# Mutations in a minibinder against a DUF3846 domain-containing protein

The target was a DUF3846 domain-containing protein from Lachnospiraceae, or possibly one domain of it. Its site spanned an exposed β-strand and neighbouring helices, mixing hydrophobic and charged side chains.

Target sequence: MIALFLDMENDEVRIVTVNGLQNYCRLIGCDCIEIVNREIRGKRYDIICDDEGLLKAEPQVSAVNGRGEAMLVGNLIICGEADADGNETSLAEEDIIHIRQSILILPTINNPSFHHILCFTEY

Starting binder, 69 residues: NPLSGLSAEELLRLVVRAARKVEAEDPDAVIDARIVSPNGDFSVSVTASSDADKEAFQRKFARLIEEHQ

Computed backbone of the complex, before any changes:
């Protein structure tokens, strides 16, 4: 399937094709992933993330809500909602543009040459 | 620059279309495409699960750029 990948190590948004759990775990960088459903700019998407991300010593916030509260941490794979069989679906071209418009790229306070990315999400 | 005159949205659409064409020919293909603008000019960097899939993406993307112009 075609998805957006938020890489918190490199502070990048990439277009990826992903095929199954092994690729999810490789991109997220963990052994145990979680799939959550979130609203992004009025549309709903599935987001693959680290199930234990908040338990890590220095979690990197990757999604915030409109109040600036942390919602998700670590690398994210953003894809379409599951179909009737429970399989996540590819993003359409319009969804890629729609989600991209909710991603903010911020220079860091200690080193303005480095950037951090944040996606705005709601429950 | 062959990407000159493209908006970010147009470029994203062409990258997605190239990736779909590779996936249609090789359903196991893993494509990872990055759009960068370090100097205001766009470039696309790609990695793939194989050299063959990377080359297929690059050929399909180049053709789509030509057809867009």
């Amino acid at each position: 399937m075609i998805a957006l990948f938020l890489d918190m190590e490199n502070d990048e948004v990439r277009i990826v094709t992903v095929n199954g759990l092994q690729n999810y775990c490789r991109l997220i960088g963990c052994d145990c992933i979680e799939i959550v459903n979130r609203e992004i700019r009025g549309k709903r998407y599935d987001i693959i993330c680290d199930d234990e991300g908040l338990l890590k010593a220095e979690p990197q916030v990757s999604a915030v809500n409109g109040r600036g509260e942390a919602m998700l941490v670590g690398n994210l794979i953003i894809c379409g909602e599951a179909d009737a069989d429970g399989n996540e679906t590819s993003l359409a071209e319009e969804d890629i543009i729609h989600i991209r418009q909710s991603i903010l790229i911020l220079p860091t306070i200690n080193n303005p040459s480095f950037h951090h990315i944040l996606c705005f999400t709601e429950y | 620059n062959p990407l000159s005159g493209l908006s970010a949205e147009e470029l994203l659409r062409l990258v997605v279309r190239a990736a779909r064409k590779v996936e249609a020919e090789d359903p196991d293909a893993v494509i990872d495409a990055r759009i960068v603008s370090p100097n205001g000019d766009f470039s696309v960097s790609v990695t793939a699960s194989s050299d063959a899939d990377k080359e297929a993406f690059q050929r399909k993307f180049a053709r789509l750029i030509e057809e867009h112009q």

The binder's first strand paired with the target strand at Ile15 and Thr17, while its first helix lay against target Ile2, Ile15, Glu93 and Ile97. All structures and binding outcomes were computational predictions, and none was measured. Every mutation was in the binder, and each variant was built from and compared with the best design so far.

## Methionine in place of Glu23, tryptophan in place of Asp32

This pair was predicted to be strongly deleterious. Binder Glu23 had hydrogen-bonded to the backbone of target Met1, and binder Asp32 had formed a salt bridge with target Arg14. Neither replacement carries a carboxylate, but the variant could not be placed reliably, leaving the cause uncertain.

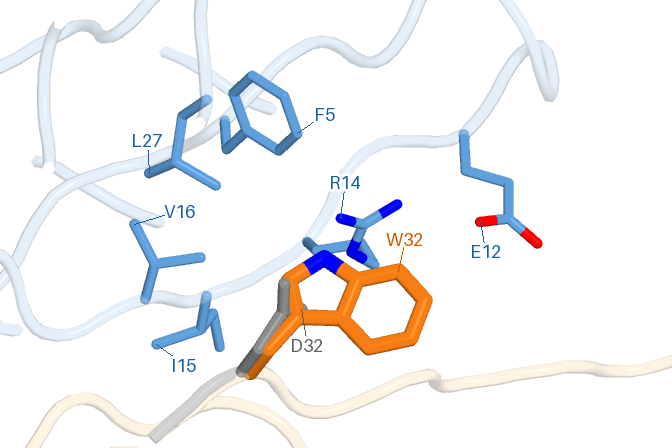
Tryptophan in place of Asp32, overlaid on the earlier pose near target Arg14 and Val16, with the old side chain gray, the new one orange and target residues blue. Each close-up shows one of several predicted models, with close polar atoms joined by dashes; a bond that most other predictions lack is treated as absent in the text.

## Proline in place of Arg20, aspartate in place of Glu23

Computed binding fell sharply, and no dependable pose emerged. Binder Arg20 had touched target Ile2 and hydrogen-bonded to the Leu91 backbone. Proline may have disrupted the helix, and the shorter aspartate may have fallen short of target Met1.

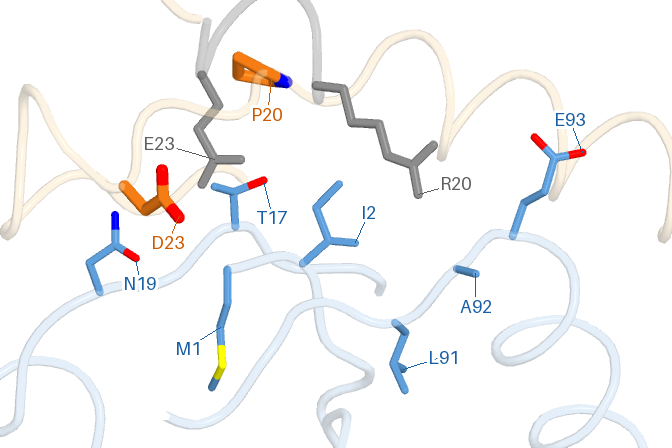
Proline in place of Arg20 and aspartate in place of Glu23, with target Met1, Ile2 and Leu91.

## Lysine in place of Arg34

The variant ranked worse. Binder Arg34 had rested against target Glu12 and Arg14, forming a salt bridge with Glu12. The binder now adopted another pose, with lysine contacting target Glu34 and pairing with Asp51. Positive charge alone seemed insufficient, perhaps because the original site suited arginine's broad guanidinium group.

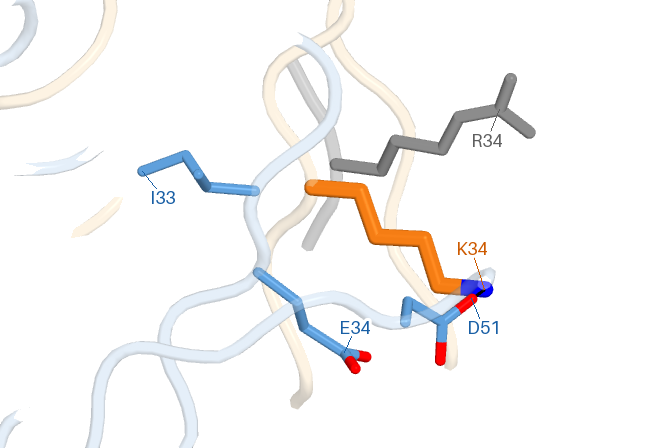
Lysine in place of Arg34 near target Glu34 and Asp51, with the old binder overlaid on the new pose.

## Glutamate in place of Arg20, leucine in place of Ile31

Computed binding went up, and both mutations were retained. Binder Glu20 still touched target Ile2, but lost the bond to Leu91 and sat near the like-charged Glu93. Binder Leu31 preserved the backbone bonds and packing with target Thr17. Elsewhere, binder Leu12 gained contact with target Ile97, while binder Arg17 packed less against target Glu93. These contacts did not clearly explain the gain.

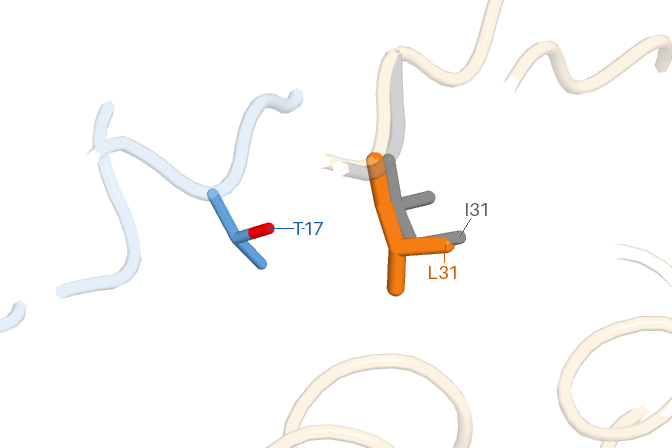
Leucine in place of Ile31 beside target Thr17.

## Asparagine in place of Val16, aspartate in place of Leu31

This variant was far inferior by the score and had no trustworthy pose. Binder Val16 had packed against target Glu93 and Ile96, and binder Leu31 against target Thr17. Polar groups at these hydrophobic positions may have destabilized the interface or the binder's own fold.

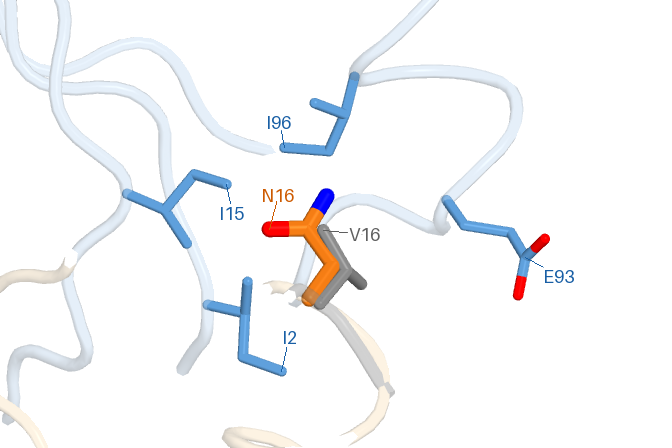
Asparagine in place of Val16, overlaid on the earlier pose near target Ile15, Glu93 and Ile96.

## Tyrosine in place of Glu23

The mutation was predicted to be highly deleterious, leaving the binding pose unresolved. Binder Glu23 had both packed against target Met1 and accepted a hydrogen bond from its backbone. A bulky, uncharged ring probably could not reproduce this interaction at the target's amino terminus.

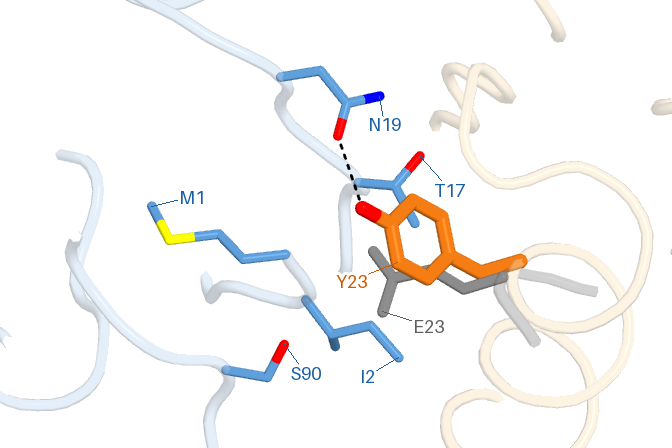
Tyrosine in place of Glu23 near target Met1, Ile2 and Thr17.

## Serine in place of Arg17, lysine in place of Glu23

The variant ranked far worse. Its pose changed, and neither new residue held a consistent target contact. Binder Arg17 had formed a salt bridge with target Glu93, which serine cannot do. Lysine reversed the charge facing target Met1 and could not accept the backbone hydrogen bond. Either loss may have contributed.

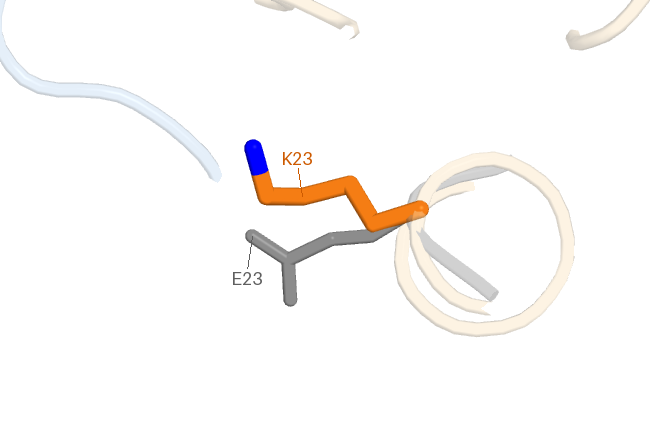
Lysine in place of Glu23, with the old binder overlaid on the new pose and no target residue close enough to draw.

## Valine in place of Ala33

This mutation was predicted to be strongly beneficial and was carried forward. Both residues made the same backbone hydrogen bond with target Ile15, so no new contact accounted for the gain. Valine favors β-strands more than alanine does and may have stabilized the binder strand in its pairing conformation.

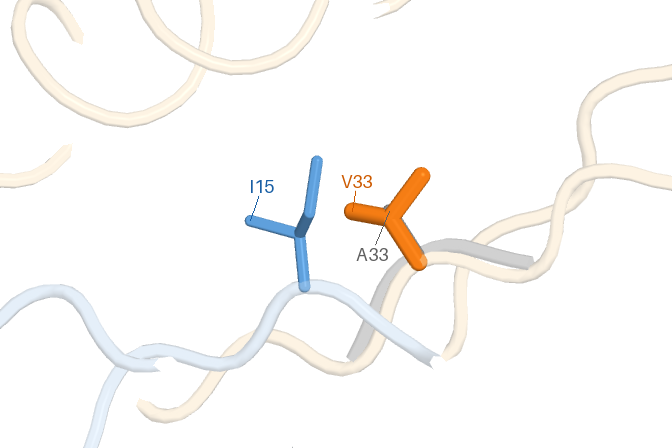
Valine in place of Ala33 beside target Ile15.

## Aspartate in place of Glu9, aspartate in place of Leu12

The variant was superior by the score and became the best design so far. Binder position 9 remained against target Ile97. Binder position 12 exchanged its contact with Ile97 for packing against target Ile96 and Arg100, forming a salt bridge with the latter that plausibly helped. Binder Glu23 also gained contact with target Thr17, while binder Val16 lost target Ile96.

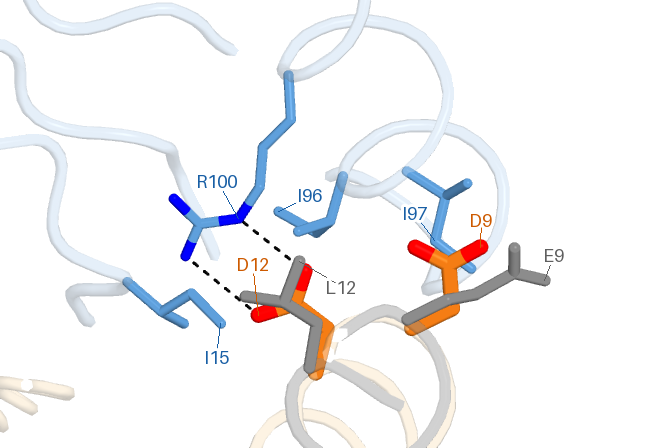
Aspartates in place of Glu9 and Leu12, with target Ile96, Ile97 and Arg100.

## Threonine in place of Val30, tryptophan in place of Asp32

Computed binding dropped steeply. Binder Val30 had packed against target Asn23, whereas threonine only grazed Thr17. Tryptophan kept contact with target Val16 and reached Leu27, but gave up the salt bridge to Arg14, and binder Arg34 also lost contact with that arginine. Added hydrophobic contact apparently did not compensate, although neither mutation was tested alone.

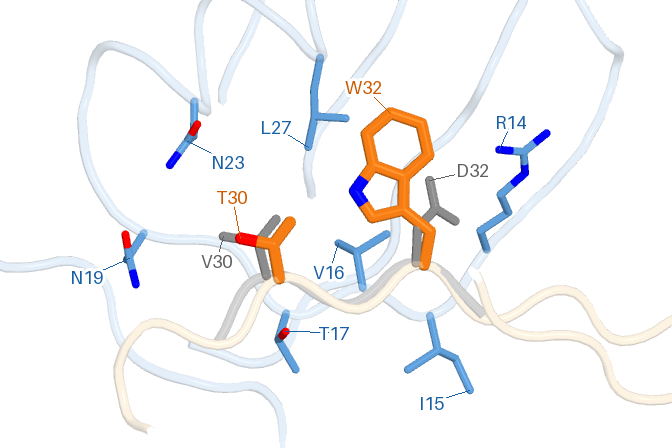
Threonine in place of Val30 and tryptophan in place of Asp32, with target Arg14, Val16, Asn23 and Leu27.

## Phenylalanine in place of Arg17, arginine in place of Glu20

The pair was predicted to be neutral and was not kept. Binder Phe17 packed against target Glu93 without the former salt bridge, and binder Arg13 also lost its bridge to that residue. Binder Arg20 supplied a new one, replacing a like-charge approach, which may have offset those losses.

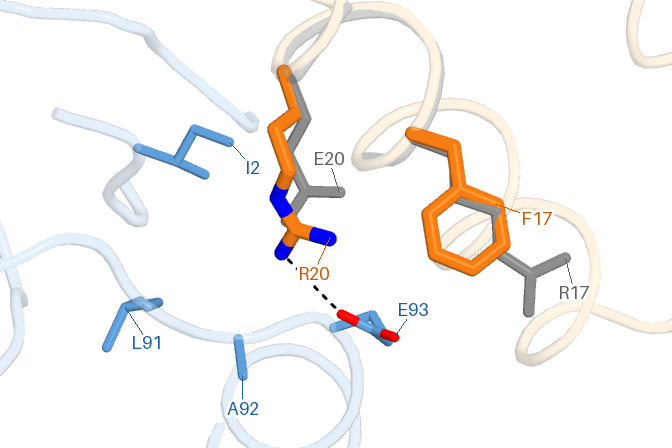
Phenylalanine in place of Arg17 and arginine in place of Glu20, with target Ile2 and Glu93.

## Glutamate in place of Asp9

This reversion ranked about the same, so aspartate stayed. Both acids packed against target Ile97. Their equivalence suggested that the earlier gain from the two aspartates came mainly from binder Asp12.

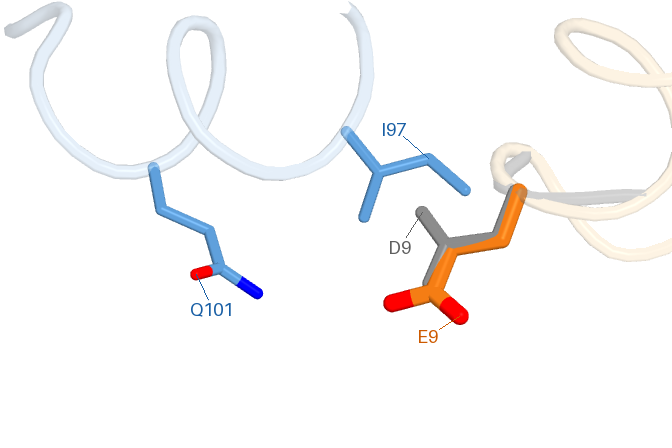
Glutamate in place of Asp9 near target Ile97 and Gln101.

## Leucine in place of Asp28, phenylalanine in place of Val30

Computed binding was essentially unchanged, and neither mutation was adopted. In the binder loop, leucine lost the hydrogen bond to target Asn19 and only brushed it. In the strand, phenylalanine traded target Asn23 for Val18 and Leu27, so this position seemed to accommodate a larger hydrophobic group.

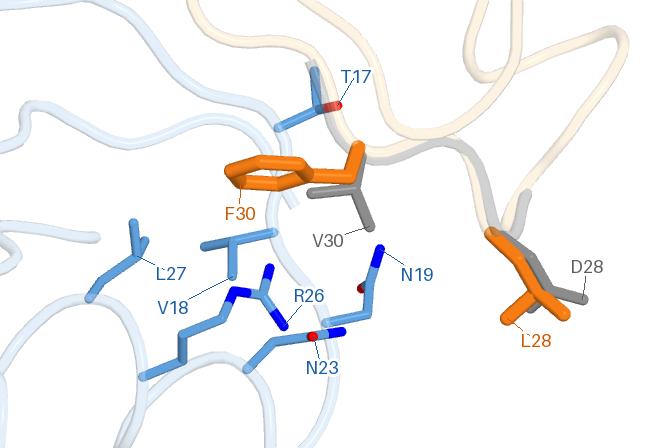
Leucine in place of Asp28 and phenylalanine in place of Val30, with target Val18, Asn19, Asn23 and Leu27.

## Methionine in place of Glu20

The mutation was neutral by the score and was set aside. Methionine maintained the packing against target Ile2 and removed the negative charge near target Glu93, suggesting that this repulsion had cost little.

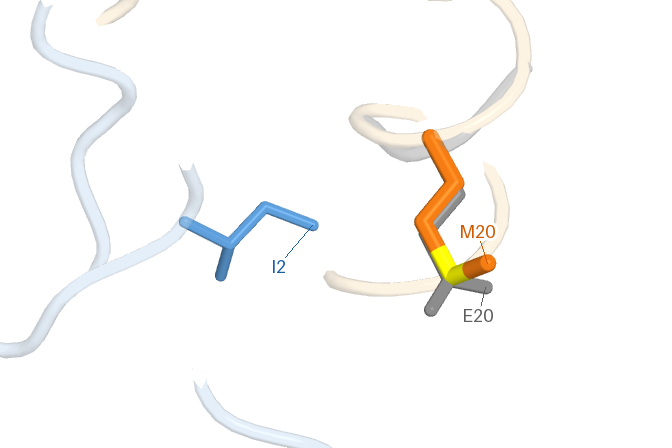
Methionine in place of Glu20 beside target Ile2.

## Glutamine in place of Asp9, asparagine in place of Glu20

The variant ranked level with the best design so far, which stood. Binder Gln9 still touched target Ile97, and binder Asn20 still touched target Ile2. Neither contact appeared to require a charge.

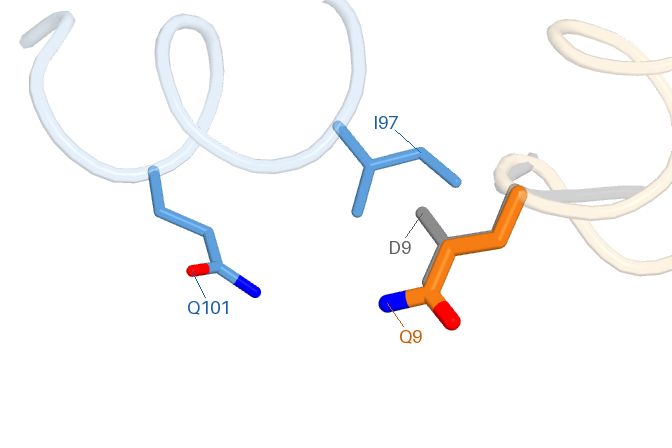
Glutamine in place of Asp9 near target Ile97 and Gln101.

## Valine in place of Ala19, serine in place of Pro27

These mutations were predicted to be neutral and were not retained. Valine packed against target Ile2 as alanine had, and serine, like proline, scarcely reached target Asn19. Binder Val16 regained target Ile96 while binder Glu23 lost its packing against target Met1, possibly an even exchange.

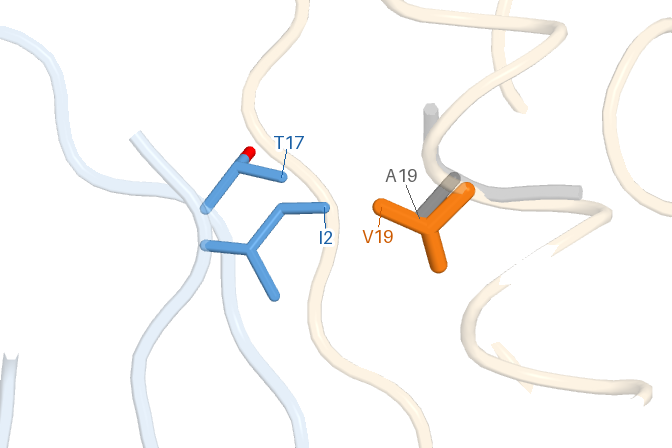
Valine in place of Ala19 near target Ile2 and Thr17.

## Serine in place of Asp28

Computed binding again changed little, and aspartate remained. Serine lost the hydrogen bond to target Asn19, while binder Val33 gained packing against target Ile15. As with leucine here, the loop's hydrogen bond appeared dispensable.

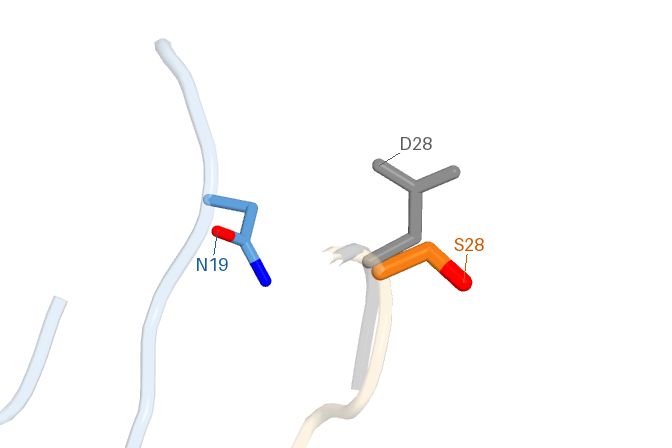
Serine in place of Asp28 beside target Asn19.

## The final design

The best design overall carried Asp9, Asp12, Glu20, Leu31 and Val33. It ranked far better than the starting binder and had a confidently predicted interface.

Final sequence: NPLSGLSADELDRLVVRAAEKVEAEDPDAVLDVRIVSPNGDFSVSVTASSDADKEAFQRKFARLIEEHQ

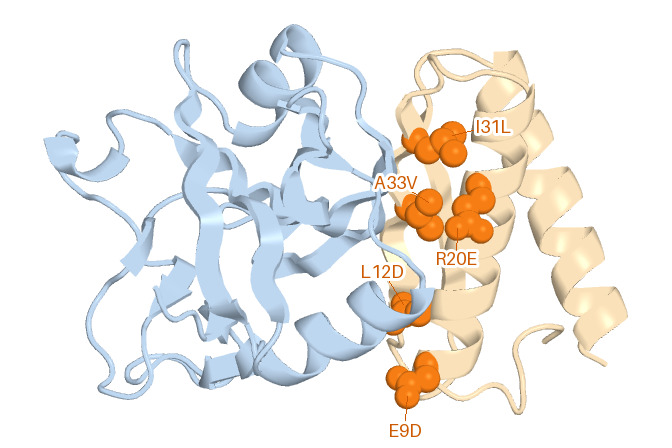
The final complex, with the target pale blue, the binder pale orange and side chains that differ from the start as orange spheres.

## What the predictions favor

The predictions favored a binder strand paired with target Ile15 and Thr17, with valine at position 33 and hydrophobic residues at 30 and 31. Binder Asp32 and Arg34 matched target Arg14 and Glu12. Along the binder helix, the preferred arrangement had aspartate at 12 facing target Arg100, valine at 16, at least one arginine paired with target Glu93, and glutamate at 23 for the target Met1 backbone. Binder positions 9, 19, 20, 27 and 28 tolerated some variation.

The predictions argued against replacing binder Glu23, since every variant that did so ranked far worse, and against lysine at 34. Proline at 20, tryptophan at 32, and polar residues at 16, 30 or 31 also seemed best avoided, although each was tested only alongside another mutation.